The surface at stake is one face of a helical coiled-coil protein from Legionellales, where greasy and aromatic side chains sit among a few polar and charged ones and loops close in at the edges. The binder covering it is a nanobody, which reaches the target mainly through its three variable loops, CDR1, CDR2 and CDR3. No laboratory measurement of binding enters this document: the structures and the outcomes alike are computed predictions.

Target sequence: MPDRINVEKIITLHKNSITLWKASGIVHQYEKLYRLVEENHAFNYQLWHAEDRARRDDQGYEFVYQAKREIDRFNQLRNNRMEAMDAWLFNELQPADYHTCPVHSESPGMIIDRLSILSLKSYHMELQTKREDVVEEHRKNCTHKLATINQQLEQLAQCFKELLEEVKAQKRTFRIYHQFKMYNDPNLNPELYCRQ

Starting nanobody sequence: QVQLVESGGGLVQAGGSLRLSCAASGFTGGIILMRWYRQAPGKEREWVAAIIVSIDMTYYADSVKGRFTISRDNAKNTVYLQMNSLKPEDTAVYYCNVLYRGPSGPTEQYWGQGTQVTVSA

This is the structural model for those sequences.
């Protein structure tokens, strides 16, 4: 049987991948649904670092420009994987017709993306709690923030488990939303199409 | 007016091959999934194969893995099911299914009329 969706496996994948990728660069270990989860997470991981590079004004305009172009590209790829996860899960879960029960506002792919981002926040905030080049108040503030991030992750994971059970039970459904950005498409960007 | 038209069914001996086609017309972008299902007499309809259009990822039910191949022709909005090493238990009506999201509409499923595949012992 192909792997069915398992929220704890996703959370474990997110946490373990950050550690592995920090040590060895991005490598892929999963197939099928979990490969999509892994790829979405890899784009979020790369976005984290690209956002840091985009703030390096000291490196000149070309450096910042290239970072911003990478951010646009990674966001498009990230959104593509969210839609693909939704497609896979729509086939796996066979959701009810949207006329027969409430529609959940977030799709499973959107929720998995939020879990990925929370895992990155948790990793990087944990590093802050271990810094020895700052005053103790900073470490205590970061420890408090880390606890908040982890609570948010645990709550979202539990809500996701509940959503999946409701979808399987035909008590809630979800839609697959197009994940596009207005200003990445020249035909949707006023600065680009209004020059006609 | 969206339409799905299956073809390619027929009678074949065990061990043989068939290629099913499903022509999708009237879809103006927005196809998310293209799938094959089948329904044997007295049984419930079951999923066979899927392709996620945006990334061309294919996946299969365990009962057909290694024997069936789903593919598509993007230019013609046509999905295919190549069925090899056919067994009598593959006898069923095969249905094409498309999951579609139009420019402003909800996500909807569309089904073809089905094509009969009969595999003789």
């Amino acid at each position: 049987m192909p792997d069915r969706i398992n929220v704890e496996k996703i959370i474990t994948l997110h946490k373990n991948s950050i550690t592995l990728w920090k040590a060895s660069g991005i490598v892929h270990q999963y197939e099928k649904l979990y490969r999509l989860v892994e790829e979405n997470h890899a784009f979020n991981y790369q976005l984290w670092h690209a956002e840091d590079r985009a703030r390096r004004d000291d490196q000149g305009y070309e450096f910042v420009y290239q970072a911003k172009r990478e951010i646009d590209r990674f966001n498009q790829l990230r959104n593509n994987r969210m839609e693909a996860m939704d497609a896979w899960l729509f086939n796996e879960l066979q959701p009810a017709d949207y006329h027969t029960c409430p529609v959940h506002s977030e799709s499973p792919g959107m929720i998995i993306d939020r879990l990925s981002i929370l895992s990155l926040k948790s990793y990087h905030m944990e590093l802050q709690t271990k810094r020895e080049d700052v005053v103790e108040e900073h470490r205590k503030n970061c420890t408090h923030k880390l606890a908040t991030i982890n609570q948010q992750l645990e709550q979202l994971a539990q809500c996701f488990k509940e959503l999946l059970e409701e979808v399987k039970a035909q008590k809630r459904t979800f839609r697959i939303y197009h994940q596009f950005k207005m200003y990445n498409d020249p035909n949707l960007n006023p600065e680009l199409y209004c020059r006609q | 007016q969206v339409q799905l038209v299956e073809s390619g069914g027929g009678l074949v001996q065990a061990g043989g091959s068939l290629r099913l086609s499903c022509a999708a017309s009237g879809f103006t972008g927005g196809i998310i999934l293209m799938r094959w299902y089948r329904q044997a007499p007295g049984k419930e309809r079951e999923w066979v194969a899927a392709i996620i259009v945006s990334i061309d990822m294919t996946y299969y039910a365990d009962s057909v893995k290694g024997r069936f191949t789903i593919s598509r022709d993007n230019a013609k909005n046509t999905v295919y099911l190549q069925m090899n090493s056919l067994k009598p238990e593959d006898t069923a009506v095969y249905y094409c299914n498309v999951l579609y999201r139009g420019p402003s509409g909800p996500t909807e499923q569309y089904w073809g009329q089905g094509t009969q595949v009969t595999v003789s012992a």

Residues are numbered sequentially along each chain. On the target, helix residues L36, A84, A87, W88 and F90 give the greasy part of the surface, with N80, R81, E83 and N91 as polar neighbors. Loop residues K32, Y98 and R175 to H178 lie around them. In the starting model, the binder's CDR2 residues I52, I55 and M57 rest on the greasy helix residues, Y59 meets W88 and N91, and CDR3 reaches F90 through L99 and H178 through R101. Each trial below changes the best design so far and is compared with it.

Trial 1. Does L33→F, in CDR1 of the binder, weaken or strengthen binding to the target?

Result: Weakens, and the predicted loss is large, so L33 stays. The original leucine touches the target's A87; phenylalanine keeps that contact and adds F90. Elsewhere, the binder's R101 gains a salt bridge with E83, while Y59 loses its hydrogen bond to N91 and P106 loses Y98. The contact list doesn't account for so big a drop, though the extra bulk of phenylalanine may be hard to accommodate here.

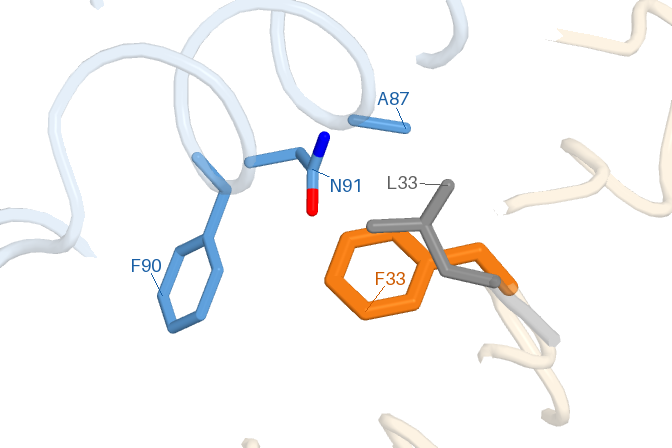
L33→F, with the old side chain in gray, the new one in orange and target residues A87, F90 and N91 in blue. The close-ups each come from a single predicted structure, whose polar contacts are dashed; the text goes by what most predictions agree on, which may be fewer bonds.

Trial 2. Would you expect R101→Y, in CDR3, to loosen this binder's hold on the target?

Result: No, the predicted hold is about unchanged, and R101 is kept. The arginine hydrogen-bonds to H178 and to the backbone of I176, and also packs against H178. Tyrosine gives up those hydrogen bonds but lies against I176, Y177 and H178. A plausible reading is that broader aromatic contact makes up for the lost polar ones.

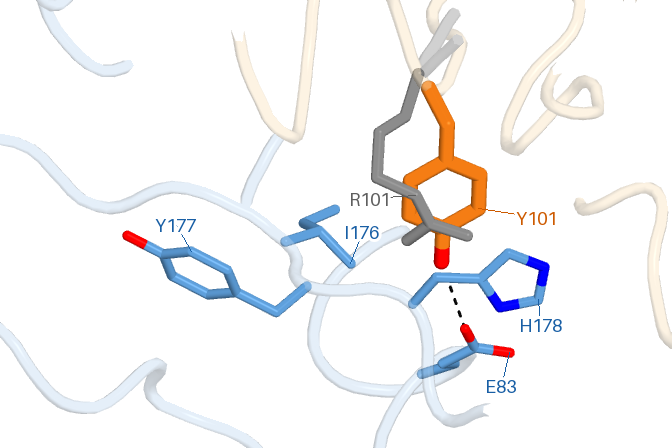
R101→Y beside target residues E83, I176, Y177 and H178.

Trial 3. Which better describes the I55→V variant, changed in CDR2: a stronger binder than the best design so far, or a weaker one?

Result: A stronger binder, by prediction, and a plain improvement. I55→V is carried forward. Isoleucine sits against the target's L36 and A84; valine keeps A84, leaves L36 and meets R81 instead. Valine is the smaller of the two, and that may suit this spot on the helix better.

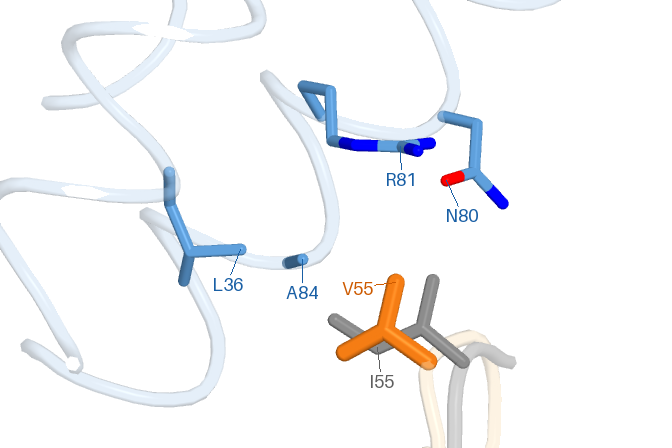
I55→V beside target residues L36, N80, R81 and A84.

Trial 4. Does T107→N, in CDR3, weaken or strengthen binding to the target?

Result: Neither; predicted binding holds about steady, and T107 stays. Threonine's side chain hydrogen-bonds to the backbone of the target's I176. Asparagine, also polar, makes the same bond and adds a contact with F90. That extra contact brings no predicted gain, perhaps because a polar side chain has little to offer an aromatic ring.

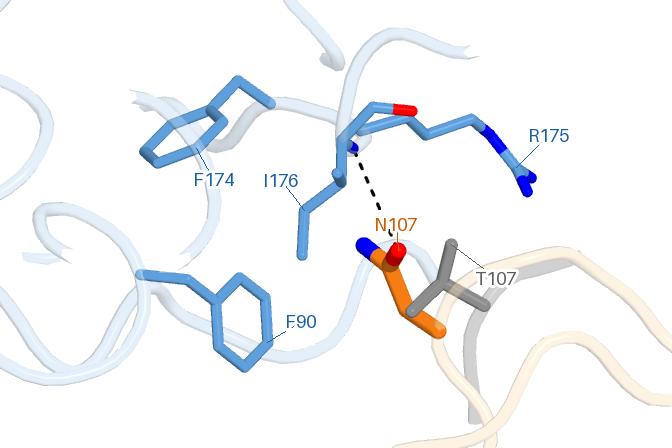
T107→N beside target residues F90, F174, R175 and I176.

Trial 5. Would you expect L99→Y, in CDR3, to loosen this binder's hold on the target?

Result: Yes, it is predicted to loosen, plainly though not drastically, so L99 remains. Leucine rests on the target's F90. Tyrosine still does, and touches I176 as well, so this variant does worse with more contact, not less. The contacts don't explain that; the larger, more polar side chain may simply fit less well.

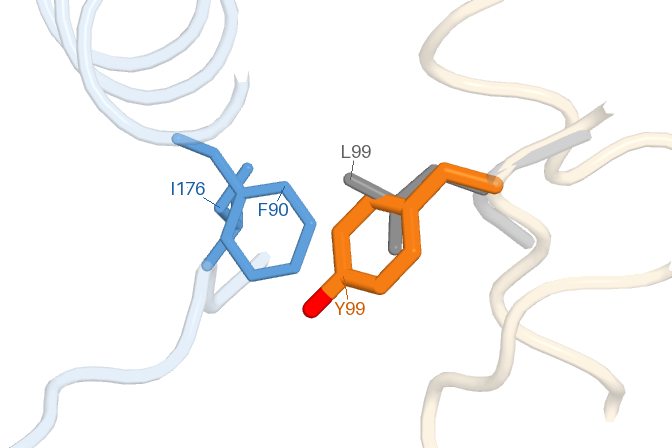
L99→Y beside target residues F90 and I176.

Trial 6. Which better describes the T58→Q variant, changed in CDR2: a stronger binder than the best design so far, or a weaker one?

Result: Neither; it is predicted to bind about equally well, and T58 is kept. The link here is a hydrogen bond to the target's K32 made by the binder's own backbone, and it is present before and after. Because the side chain doesn't make that bond, exchanging one polar side chain for a longer one would be expected to matter little.

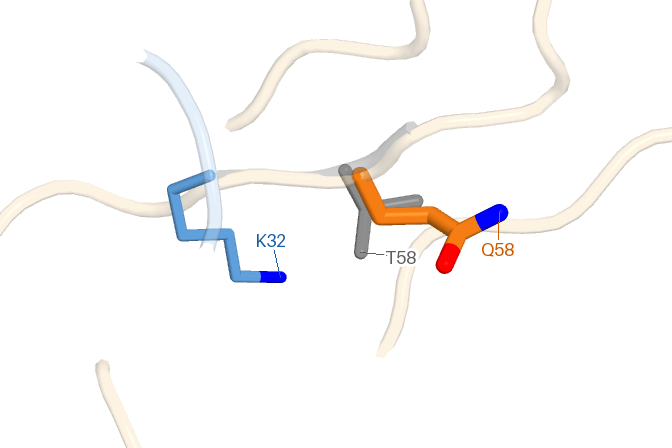
T58→Q beside target residue K32.

Trial 7. Does V55→L, at the CDR2 position already changed from isoleucine, weaken or strengthen binding to the target?

Result: Weakens, in a plain predicted step down, so V55 stays. Valine touches both R81 and A84 on the target helix; leucine keeps only R81. As with the original isoleucine, a larger greasy side chain ranks below valine, which suggests that space is limited at this position.

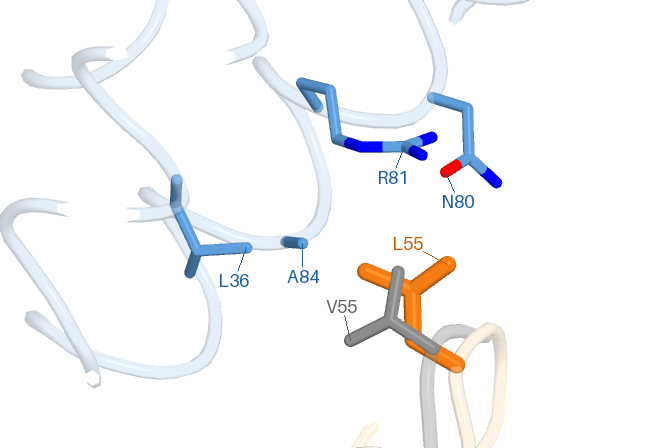
V55→L beside target residues L36, N80, R81 and A84.

Trial 8. Would you expect I52→L, in CDR2, to loosen this binder's hold on the target?

Result: Yes, it is predicted to loosen plainly, and I52 is retained. Isoleucine spans three target residues, A84, A87 and W88. Leucine keeps the two alanines but loses the tryptophan. The two side chains are equally greasy and contain the same number of atoms, so the likely difference is shape: leucine branches at a different point and no longer reaches W88.

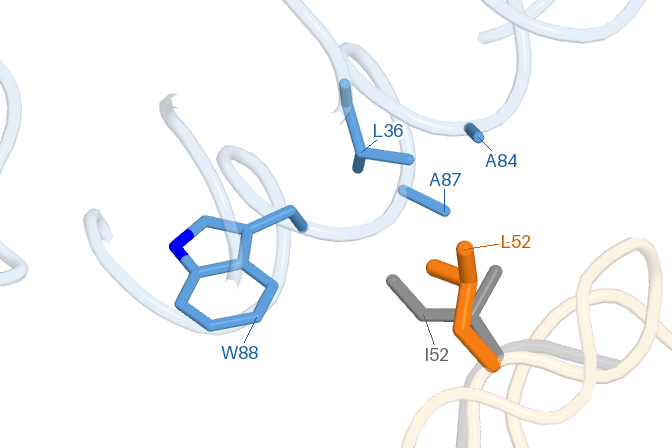
I52→L beside target residues L36, A84, A87 and W88.

Trial 9. Which better describes the S54→V variant, changed in CDR2: a stronger binder than the best design so far, or a weaker one?

Result: A stronger binder, with a plain predicted gain, and S54→V is carried forward alongside V55. Serine only grazes the target's N80 and A84. Valine settles against both and adds E83, while Y59 loses a hydrogen bond to the backbone of W88. The larger, greasier side chain probably earns more from this stretch of helix than the small polar one did.

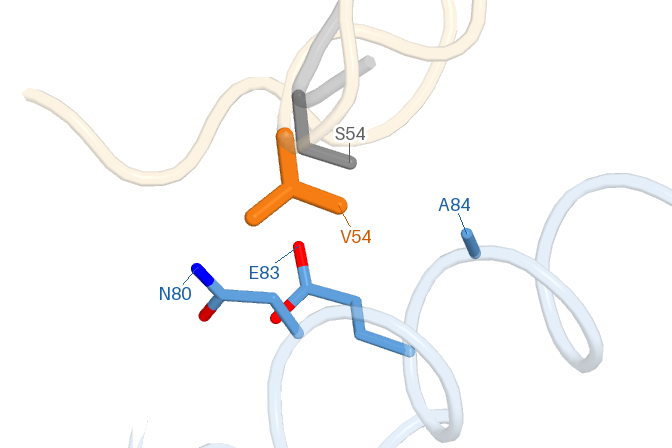
S54→V beside target residues N80, E83 and A84.

Trial 10. Does V53→A, also in CDR2, weaken or strengthen binding to the target?

Result: Neither; predicted binding is about steady, and V53 stays. Neither valine nor alanine has a lasting contact with the target, although both immediate neighbors in the CDR2 sequence, I52 and V54, do. The binder's L33 picks up A87 in this variant, without a clear benefit. Trimming a side chain that isn't touching the target would be expected to cost little.

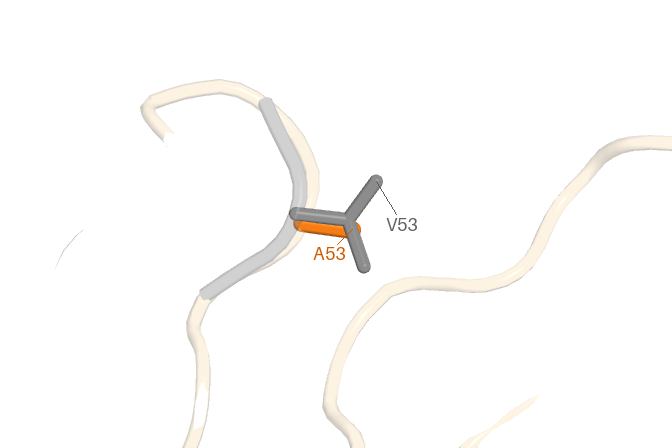
V53→A, where no target residue is close enough to be drawn.

Trial 11. Would you expect G29→Y, in CDR1, to loosen this binder's hold on the target?

Result: No, the predicted hold is about the same, and G29 is kept. Glycine makes no steady contact with the target, and the much larger tyrosine finds none either. In CDR3, T107 exchanges its packing against I176 for a hydrogen bond to that residue's backbone. Size alone brings nothing if the side chain doesn't reach the target.

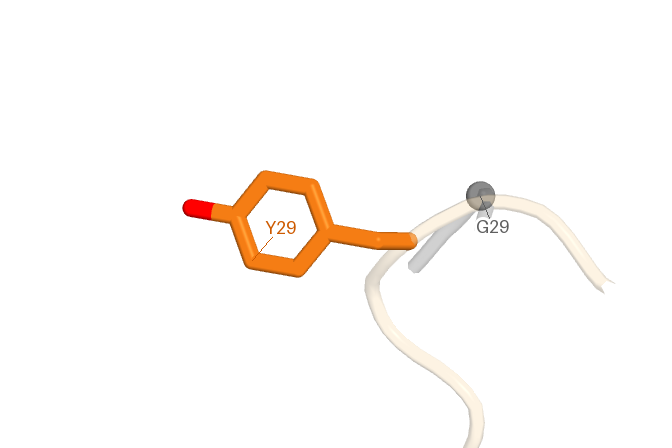
G29→Y, where no target residue is close enough to be drawn.

Trial 12. Which better describes the L99→F variant, changed in CDR3: a stronger binder than the best design so far, or a weaker one?

Result: A weaker one, by a plain predicted margin, so L99 stays. Phenylalanine keeps F90 and adds I176, just as tyrosine did. Elsewhere, E108 gains a hydrogen bond to Y98, while I32 loses A87 and P106 loses Y98. Phenylalanine lacks tyrosine's polar group yet also ranks below leucine, so the bulk of the ring is the likelier problem.

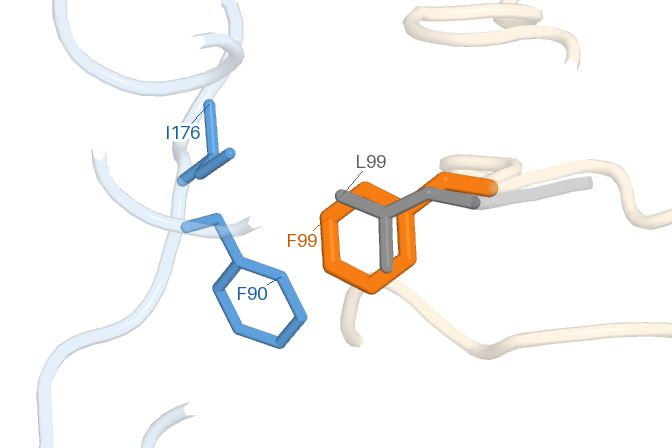
L99→F beside target residues F90 and I176.

Trial 13. Does P106→G, in CDR3, weaken or strengthen binding to the target?

Result: Neither; the prediction is about level, and P106 remains. Proline lies against the target's Y98, whereas glycine, with no side chain to speak of, makes only slight contact with R175. R101 also loses Y177, and T107 loses I176. Since the ranking hardly moves despite these losses, the contacts at this edge seem to contribute little.

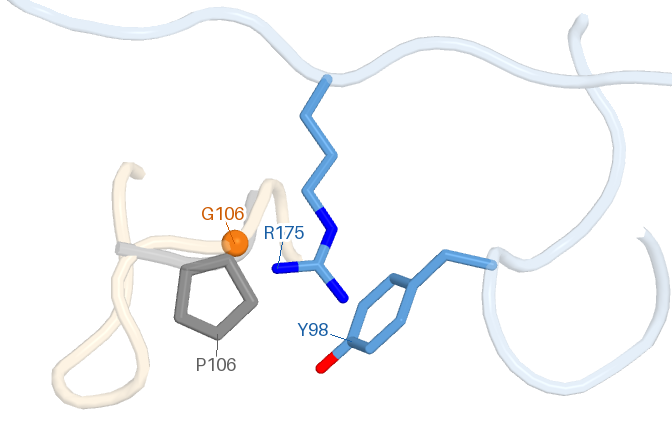
P106→G beside target residues Y98 and R175.

Trial 14. Would you expect M34→L, in CDR1, to loosen this binder's hold on the target?

Result: No, the hold is predicted to be about unchanged, and M34 stays. Neither side chain makes steady contact with the target, and both are greasy and of similar size. Nearby, L33 gains A87 while T107 loses I176. A modest exchange away from the contact surface would be expected to have little effect.

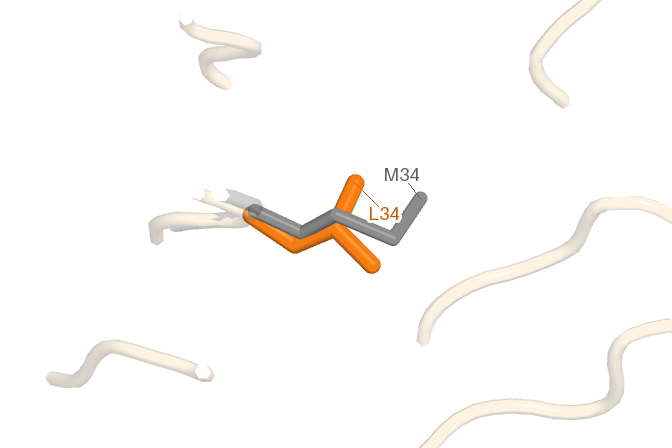
M34→L, where no target residue is close enough to be drawn.

Trial 15. Which better describes the Y59→F variant, changed in CDR2: a stronger binder than the best design so far, or a weaker one?

Result: Neither; the two are predicted to bind about equally, and Y59 is kept. Tyrosine packs against W88 and N91 and hydrogen-bonds to N91. Phenylalanine has no hydroxyl group, so the bond goes, but the packing stays. The aromatic ring therefore appears to matter more than the hydrogen bond.

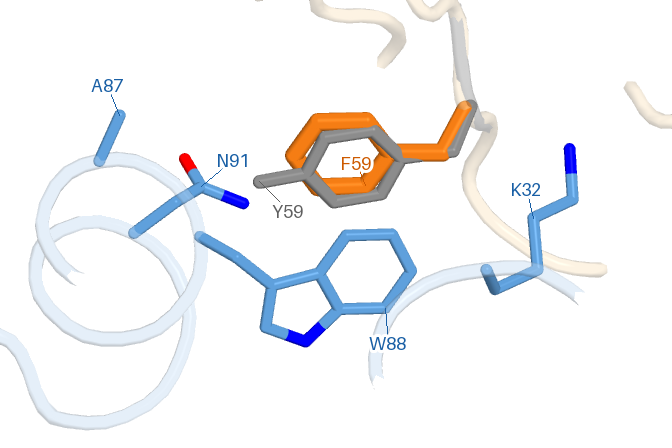
Y59→F beside target residues K32, A87, W88 and N91.

Trial 16. Does V55→N, in CDR2, weaken or strengthen binding to the target?

Result: Weakens, with a large predicted loss, so V55 stays. Valine's contacts with R81 and A84 give way to a faint touch on L36 and A84, and neighboring V54 lets go of E83. New hydrogen bonds from Y59 to the backbone of W88 and from T107 to the backbone of I176 don't rescue it. A polar side chain probably gains little against A84.

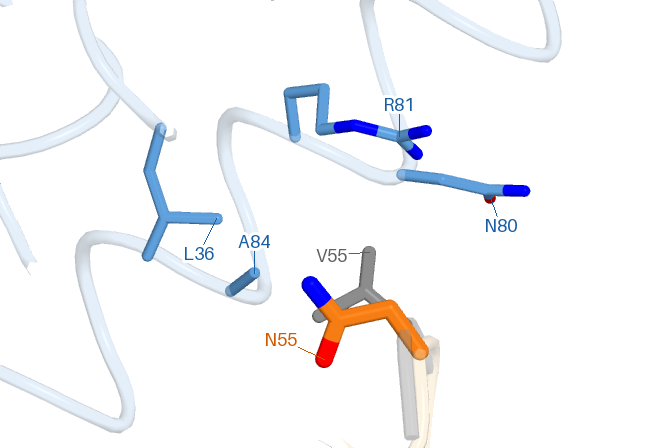
V55→N beside target residues L36, N80, R81 and A84.

Trial 17. Would you expect Y59→W, in CDR2, to loosen this binder's hold on the target?

Result: No, the predicted hold is about the same, and Y59 stays. Tryptophan keeps the packing on W88 and N91 but not the hydrogen bond to N91, much as phenylalanine did. Around it, L33 gains A87 and P106 gains R175, while I32 loses A87 and V54 loses E83. Again, an aromatic side chain seems to be enough here.

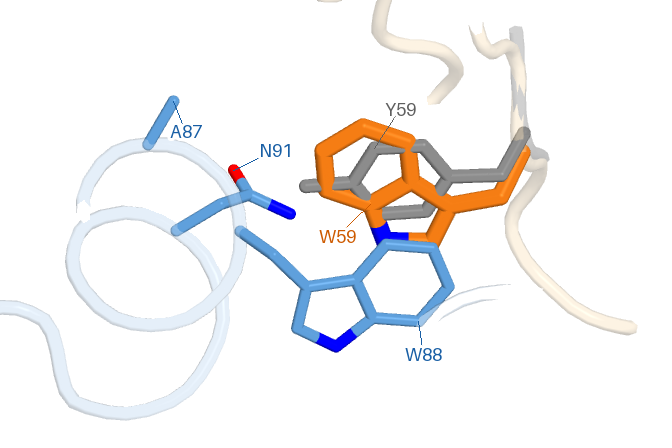
Y59→W beside target residues A87, W88 and N91.

The overall best is the starting nanobody carrying S54→V/I55→V, predicted to be far better than the start.

Final nanobody sequence: QVQLVESGGGLVQAGGSLRLSCAASGFTGGIILMRWYRQAPGKEREWVAAIIVVVDMTYYADSVKGRFTISRDNAKNTVYLQMNSLKPEDTAVYYCNVLYRGPSGPTEQYWGQGTQVTVSA

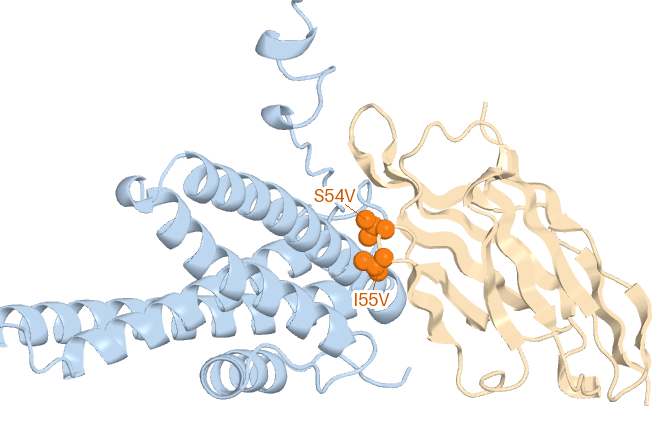
The whole final complex, with the target in pale blue, the binder in pale orange and the side chains changed from the start, V54 and V55, as orange spheres.

What does this target want from a binder? Above all, the predictions favor a close-fitting, greasy CDR2 along the helix that carries N80 to W88. Position 55 favors valine: isoleucine and leucine rank lower, and polar asparagine far lower. Position 54 favors valine over serine, and position 52 favors isoleucine, which reaches W88, over leucine. Position 59 accepts tyrosine, phenylalanine or tryptophan against W88 and N91; nothing but aromatic side chains was tried there.

In CDR3, the predictions favor leucine at 99 against F90 and advise against the aromatic rings of tyrosine and phenylalanine, even though these touch more of the target. Position 101 tolerates arginine or tyrosine near H178, and positions 106 and 107 tolerate the changes tried. In CDR1, L33 is best not enlarged to phenylalanine. The lasting caution is that a longer list of contacts is no promise of a better predicted binder: fit matters as well.